Side-chain swaps in a minibinder against a CRISPR locus-related DNA-binding protein

The target was a CRISPR locus-related DNA-binding protein from Sulfolobaceae.

Target sequence: MKSYIFTLGIHEDFAVRRLVSTNVGRDDVIVVLVKSPMTGGNRRAINGLSAVMSKMGLRDSVVKEIEVKDIFHVVDQVSEILKEVKDPLIVDISGGESKTLAIGIILAVAVNKRVGRIYLEEDEEVSFQIEDFRTAAEGLSSELLRVLSTVVANPGIRQEVIAEMTGKKLKTTMNVVGILKKRRLVYQKGRGDGIYPTKLGILISKLNQENNRK

Starting binder: SRFERAARKLRRLVERLDGEGDEPPTEDEAEELEDAVDDAEDNAESSGDIPLAAILIFRAYKILKR

A model of the two together, with the target as the first chain:
């Protein structure tokens, strides 16, 4: 059993695609969050999703209006809703126009240490495990950040070259790359191939780029 | 952009307060941090990077909860 959390605006098609792509089951719980006050466009999207879910043999979604006053207020409201659903979570915040709501949902699932995955489609789809986001956002050592930044700047770089650029022994570099791989901030397409950043790795590296520049 | 400036301000403040260890922020520090979060939030609505804003505000939230 898994739980879905969607933000809806006026279009439900992304949510339908997520349900199909993740093999939704009849026992899964589907929660729809909309910015208060609910609009006619929101209601039409909710009804559209409900019609598709009915054709798929699913129970109706649980619809909740969220007052979007500020991010921390959103976190409080969503945290209460999270008590009613079980892990793993599939969170898709691609819908709706409120970035405050989207950010608040990310924070709520992260601070409540939920197990699951967050999906967001802007220019392209970005997704990451909730626990990977939380661990990376809590902080990386300067050693990990330096290697990560090197990989982000040079996708496909070989570990030997990373070691040369950072002035470290190859074994030390391999250990650091191993940690980054375990945290899903980098990946290797095959043994012997270079090291590539994940989308989360690129995101985390942005935190380092302007640090202490004066 | 306004969001880039708000994000830089928030990042620097988070880094400064993290550098002070795990002690709770002072009332003045907490107010300054909350203001920086509000600025980032306001500017994120128009043009912000949702995951970047989420990382920075997550760090601010952790500091405020010390």

All structures and binding changes described here were predicted by computation, and none was observed in an experiment.

1. Our model estimated that R11F and E23I together boosted binding over the starting design. In the binder's first helix, R11 had rested against target L207, whereas F11 reached both L207 and L145, a greasy surface suited to a nonpolar side chain. Binder position 23, in a loop, made no lasting contact either way. The pose also shifted, and hydrogen bonds to target K99 passed from binder E45 to the backbone of binder E41, D42 and A44. Neither swap could be credited alone, and both were carried forward.

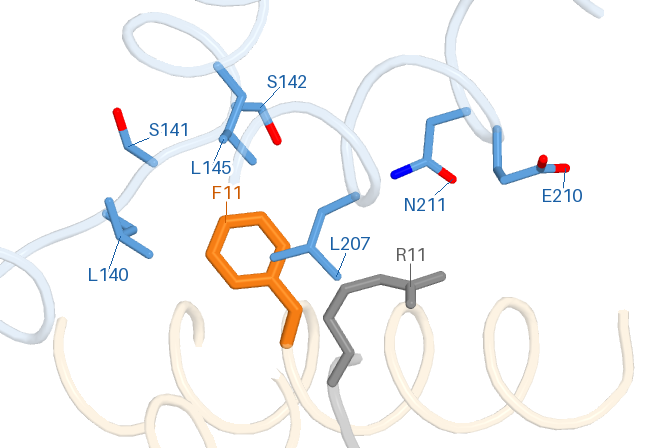
R11F near target L145 and L207, with the old side chain in gray, the new one in orange and target residues in blue. Only one of the repeated predictions is pictured each time, with dashes for its possible hydrogen bonds; the text follows the consensus of the predictions, so the two can differ.

2. A7F and R12Q probably left the binder holding the target about as tightly as the best design so far, according to the model. Binder A7 had only grazed target L207, while F7 lay against L207 and E210. Q12 brushed target K214, where R12 had made no stable contact. Binder R8, however, lost its packing on target E210 and sat near the like charge of target R213, perhaps offsetting any gain. Neither swap was kept.

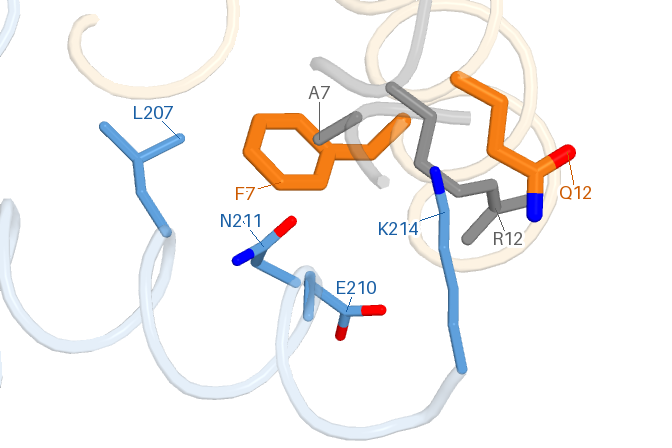
A7F and R12Q near target L207, E210 and K214.

3. The predicted status of E15R with L52V was affinity retained from the best design so far. Binder position 15 gave up only a faint contact with target L140. In the third helix, L52 had packed against target I204 and L207, but the shorter V52 merely skimmed L203 and L207. Binder I55 picked up target A136, which may have compensated. The pair was set aside.

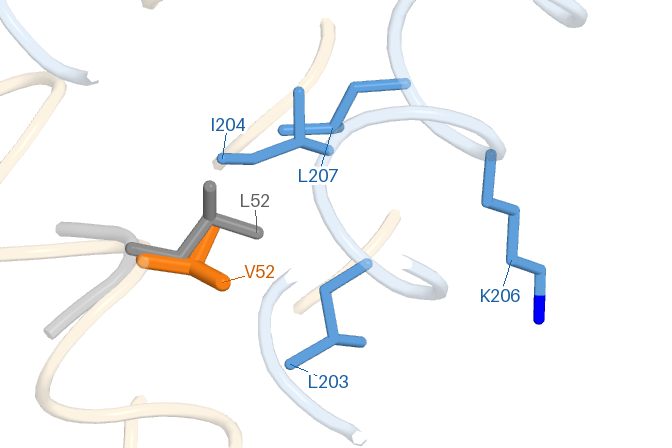
L52V beside target L203, I204 and L207.

4. E45R and G48L in the binder were predicted to leave binding as it was. Loop position 45 stayed at the fringe of target E122 with either charge, and R45 also brushed target K99. L48 settled against target L203, which the glycine had hardly reached. This extra nonpolar contact brought no evident benefit, and neither swap was retained.

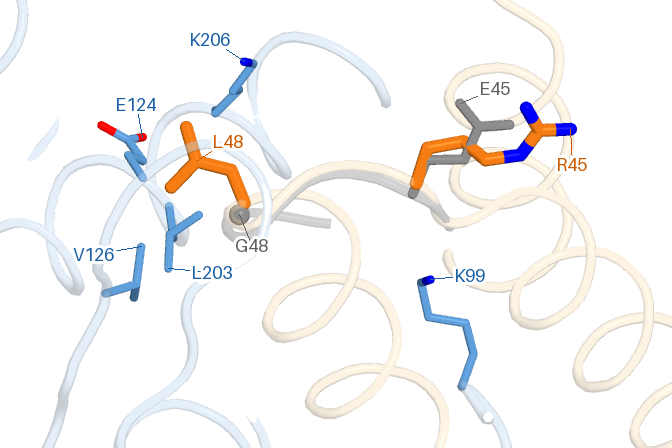
G48L and E45R near target K99, V126 and L203.

5. F11M and S46R, compared with the best design so far, produced roughly equivalent predicted binding. Binder M11 kept target L207 and exchanged L145 for N211, suggesting that an aromatic ring was not essential there. In the binder's loop, R46 made only glancing contact with target E122, much as serine had, while neighbouring S47 lost backbone hydrogen bonds to target D123. The swaps were dropped.

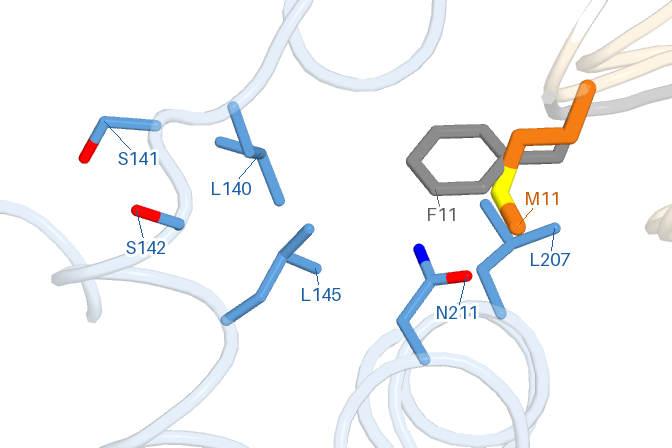
F11M near target L145, L207 and N211.

6. Our model estimated that E34L and S46F improved binding over the best design so far. In the binder's second helix, E34 had made no lasting contact, but L34 packed against target F72, a natural partner for leucine. Binder position 46 moved from the edge of target E122 and D123 to lie along E97, S98 and K99, and binder S47 lost its bonds to D123. The added packing may have outweighed that loss, though the swaps were not separated. Both were carried forward.

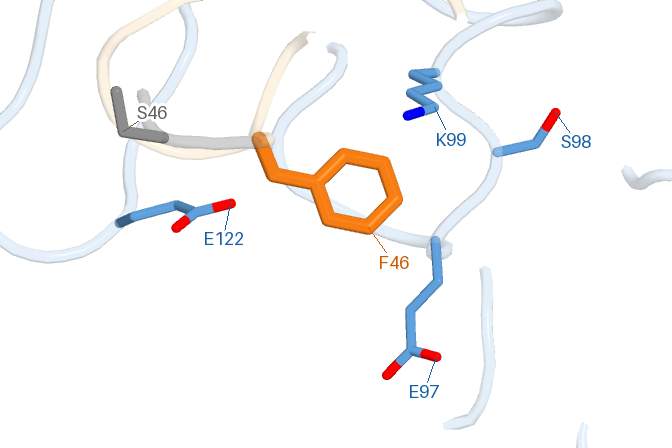
S46F near target E97, S98, K99 and E122, with the old binder laid onto the new pose.

7. S47A and Y61R probably left the binder far more weakly bound than the best design so far, as the model could not place it with confidence. In the third helix, binder S47 had hydrogen-bonded through its backbone to target E122, and Y61 had covered target F72, V75 and V111. A charged arginine would be expected to suit that hydrophobic patch poorly, although this design alone could not assign the blame. It was discarded.

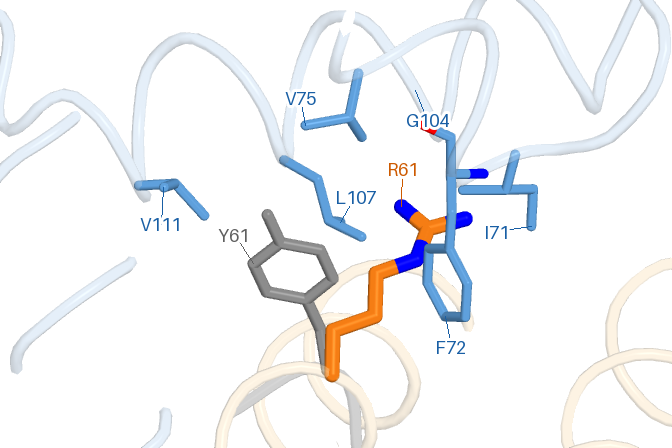
Y61R near target F72, V75 and V111, with the variant laid onto the earlier design's pose.

8. The predicted status of F58M with Y61T was diminished affinity versus the best design so far. Binder F58 had filled a site formed by target L107, A110, V111, F133, R134 and A137, of which M58 reached only L107, A110 and F133. T61 kept target F72 but lost V75 and V111, and binder I57 and L64 also slipped off F72. The smaller side chains apparently covered this surface less well than the rings had. Neither was kept.

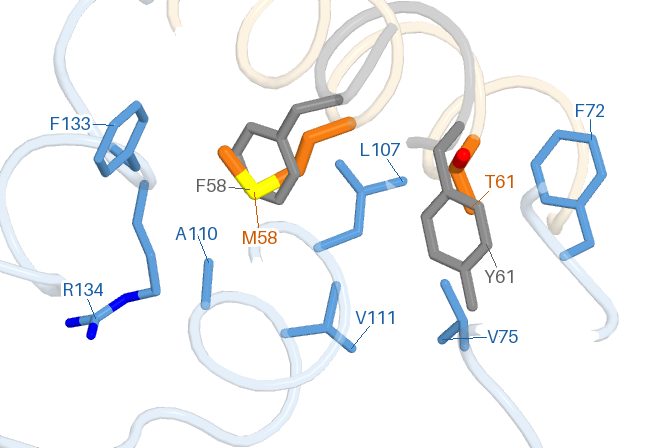
F58M and Y61T against target F72, V75, L107, V111 and F133.

9. F46S and Y61R in the binder were predicted to weaken binding greatly. No reliable pose emerged, so the new contacts were unknown. The swaps removed the rings that had rested on target E97 to K99 and on target F72, V75 and V111. Y61R had now accompanied a collapse with two different partners, which suggested that charge on the latter patch was the problem. The best design so far stood.

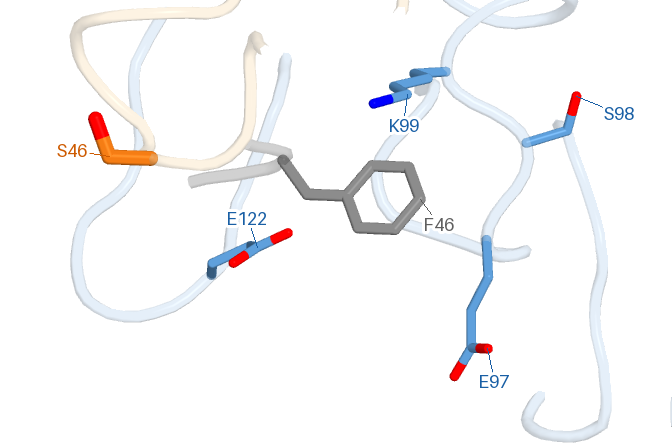
F46S near target E97, S98 and K99, with the variant laid onto the earlier design's pose.

10. A7L and R59K, compared with the best design so far, produced about the same predicted binding. Binder L7 sat more fully against target L207 than alanine had, again without evident gain. K59 reproduced both the packing of R59 on target A137 and its hydrogen bond to that residue's backbone, so either long basic side chain seemed adequate. The pair was not adopted.

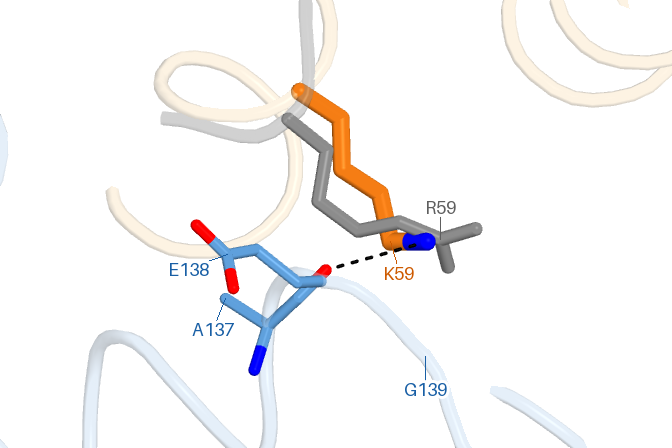
R59K beside target A137, E138 and G139.

11. Our model estimated that A44W and A53V sharply diminished binding relative to the best design so far. Binder A44 had offered its backbone to target K99, and A53 had just reached target I103. W44 now pressed on both target residues and V53 on I103, while the backbone bonds from binder E41 and D42 to K99 disappeared. The added bulk may have crowded a close-fitting spot and displaced those bonds. Both swaps were rejected.

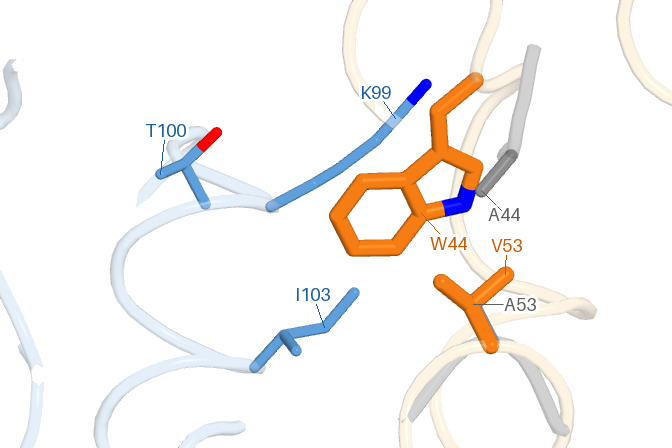
A44W and A53V near target K99, T100 and I103.

12. F46S and F58H probably left the binder much less tightly bound than the best design so far, by the model's estimate. No dependable pose was found. Binder position 46 lost the ring that had lain along target E97 to K99, and position 58 received a smaller, polar ring where phenylalanine had met target L107, V111 and F133. Histidine seemed the likelier cause, given that greasy site, but it was not tested alone. Neither swap went forward.

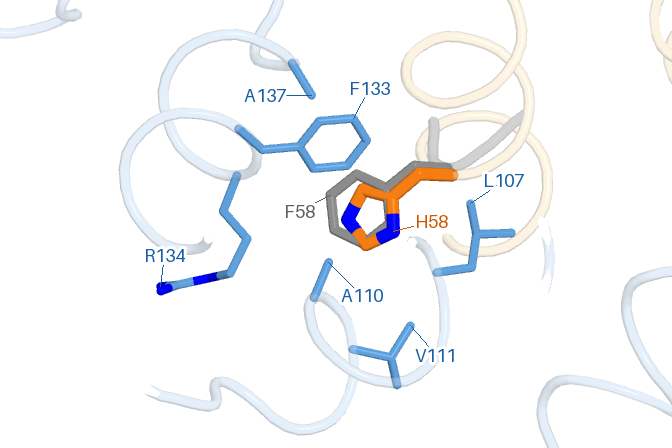
F58H among target L107, A110, V111 and F133, with the variant laid onto the earlier design's pose.

13. The predicted status of F46S with P51V was improved affinity over the best design so far. Near the start of the binder's third helix, P51 had contacted target F128, and V51 added L203. Valine also supplies the backbone NH that proline lacks, which might steady the helix. S46 returned to the edge of target E122 and D123, and binder S47 regained hydrogen bonds to that loop. Both swaps were carried forward. Since serine was tolerated at 46, the losses in designs 9 and 12 more likely came from Y61R and F58H.

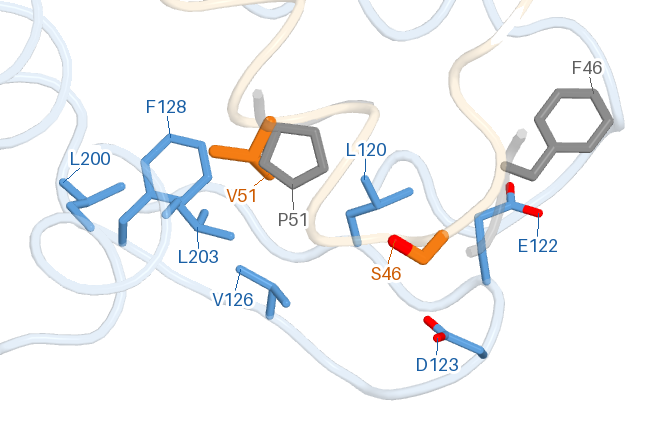
P51V and F46S near target E122, D123, F128 and L203.

14. D18E and S47A in the binder were predicted to leave binding essentially unchanged. Binder position 18 had no stable contact with either side chain. A47 still packed against target L120 and V126, and now E122, but lacked the serine's hydrogen bonds to target E122, D123 and E124. Those bonds thus appeared dispensable, further implicating Y61R in design 7. The swaps were not kept.

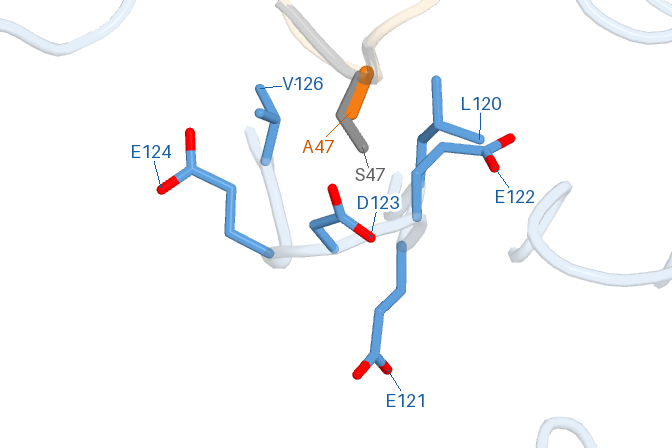
S47A beside target L120, E122, D123, E124 and V126.

15. R8V and I57L, compared with the best design so far, produced looser predicted binding. Binder R8 had packed on target L207 and hydrogen-bonded to N212 and the backbone of K206, whereas V8 could make no side-chain hydrogen bonds and touched only E210. Binder L57 kept target I71 and I103 but lost F72. Either loss could have mattered, and a new salt bridge from binder K62 to target E138 evidently did not compensate. Both swaps were dropped.

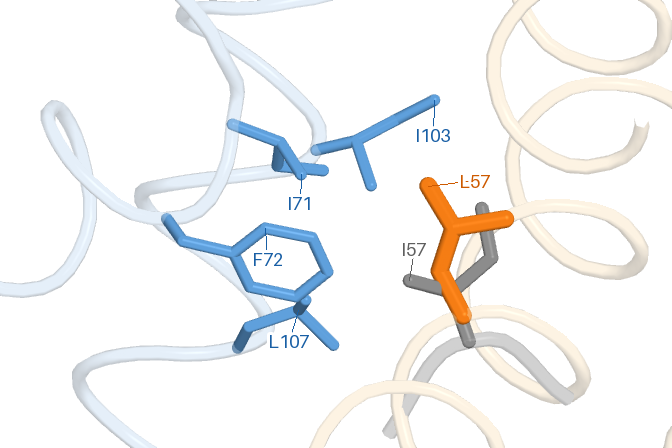
I57L among target I71, F72, I103 and L107.

Design 13 was the best overall, with a confidently modelled interface and far better predicted binding than the start. It carried R11F, E23I, E34L and P51V, with position 46 back at serine.

Final binder: SRFERAARKLFRLVERLDGEGDIPPTEDEAEELLDAVDDAEDNAESSGDIVLAAILIFRAYKILKR

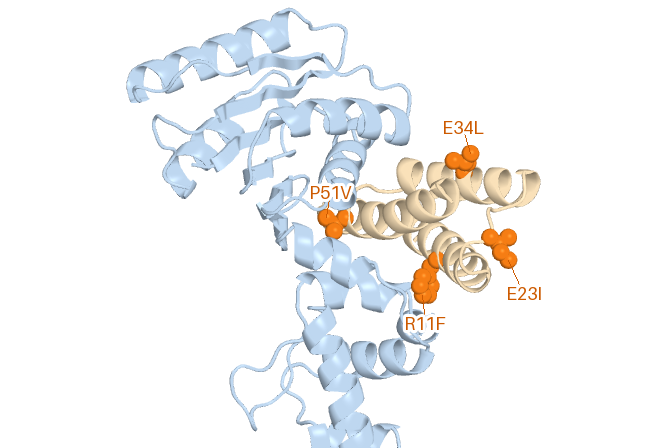
The final complex, with the target in pale blue, the binder in pale orange and side chains differing from the start as orange spheres.

The predictions favored a binder whose third helix laid a hydrophobic face on the target. Aromatic F58 suited the site around target L107, V111 and F133, and Y61 suited target F72, V75 and V111. Aliphatic side chains at binder positions 50, 51, 52, 55 and 57 completed that face. From the other helices, the preferred designs placed phenylalanine or methionine at 11 against target L207, leucine at 34 against target F72, and arginine at 8 within hydrogen-bonding reach of the target's K206 backbone. Binder position 59 accepted either arginine or lysine, and 46 and 47 were also forgiving.

Because swaps came in pairs, the cautions remained inferences. The predictions disfavored charged, polar or smaller replacements for the binder's rings at 58 and 61, as well as the combination of R8V and I57L. They also favored keeping binder positions 44 and 53 small, leaving room for the backbone bonds to target K99.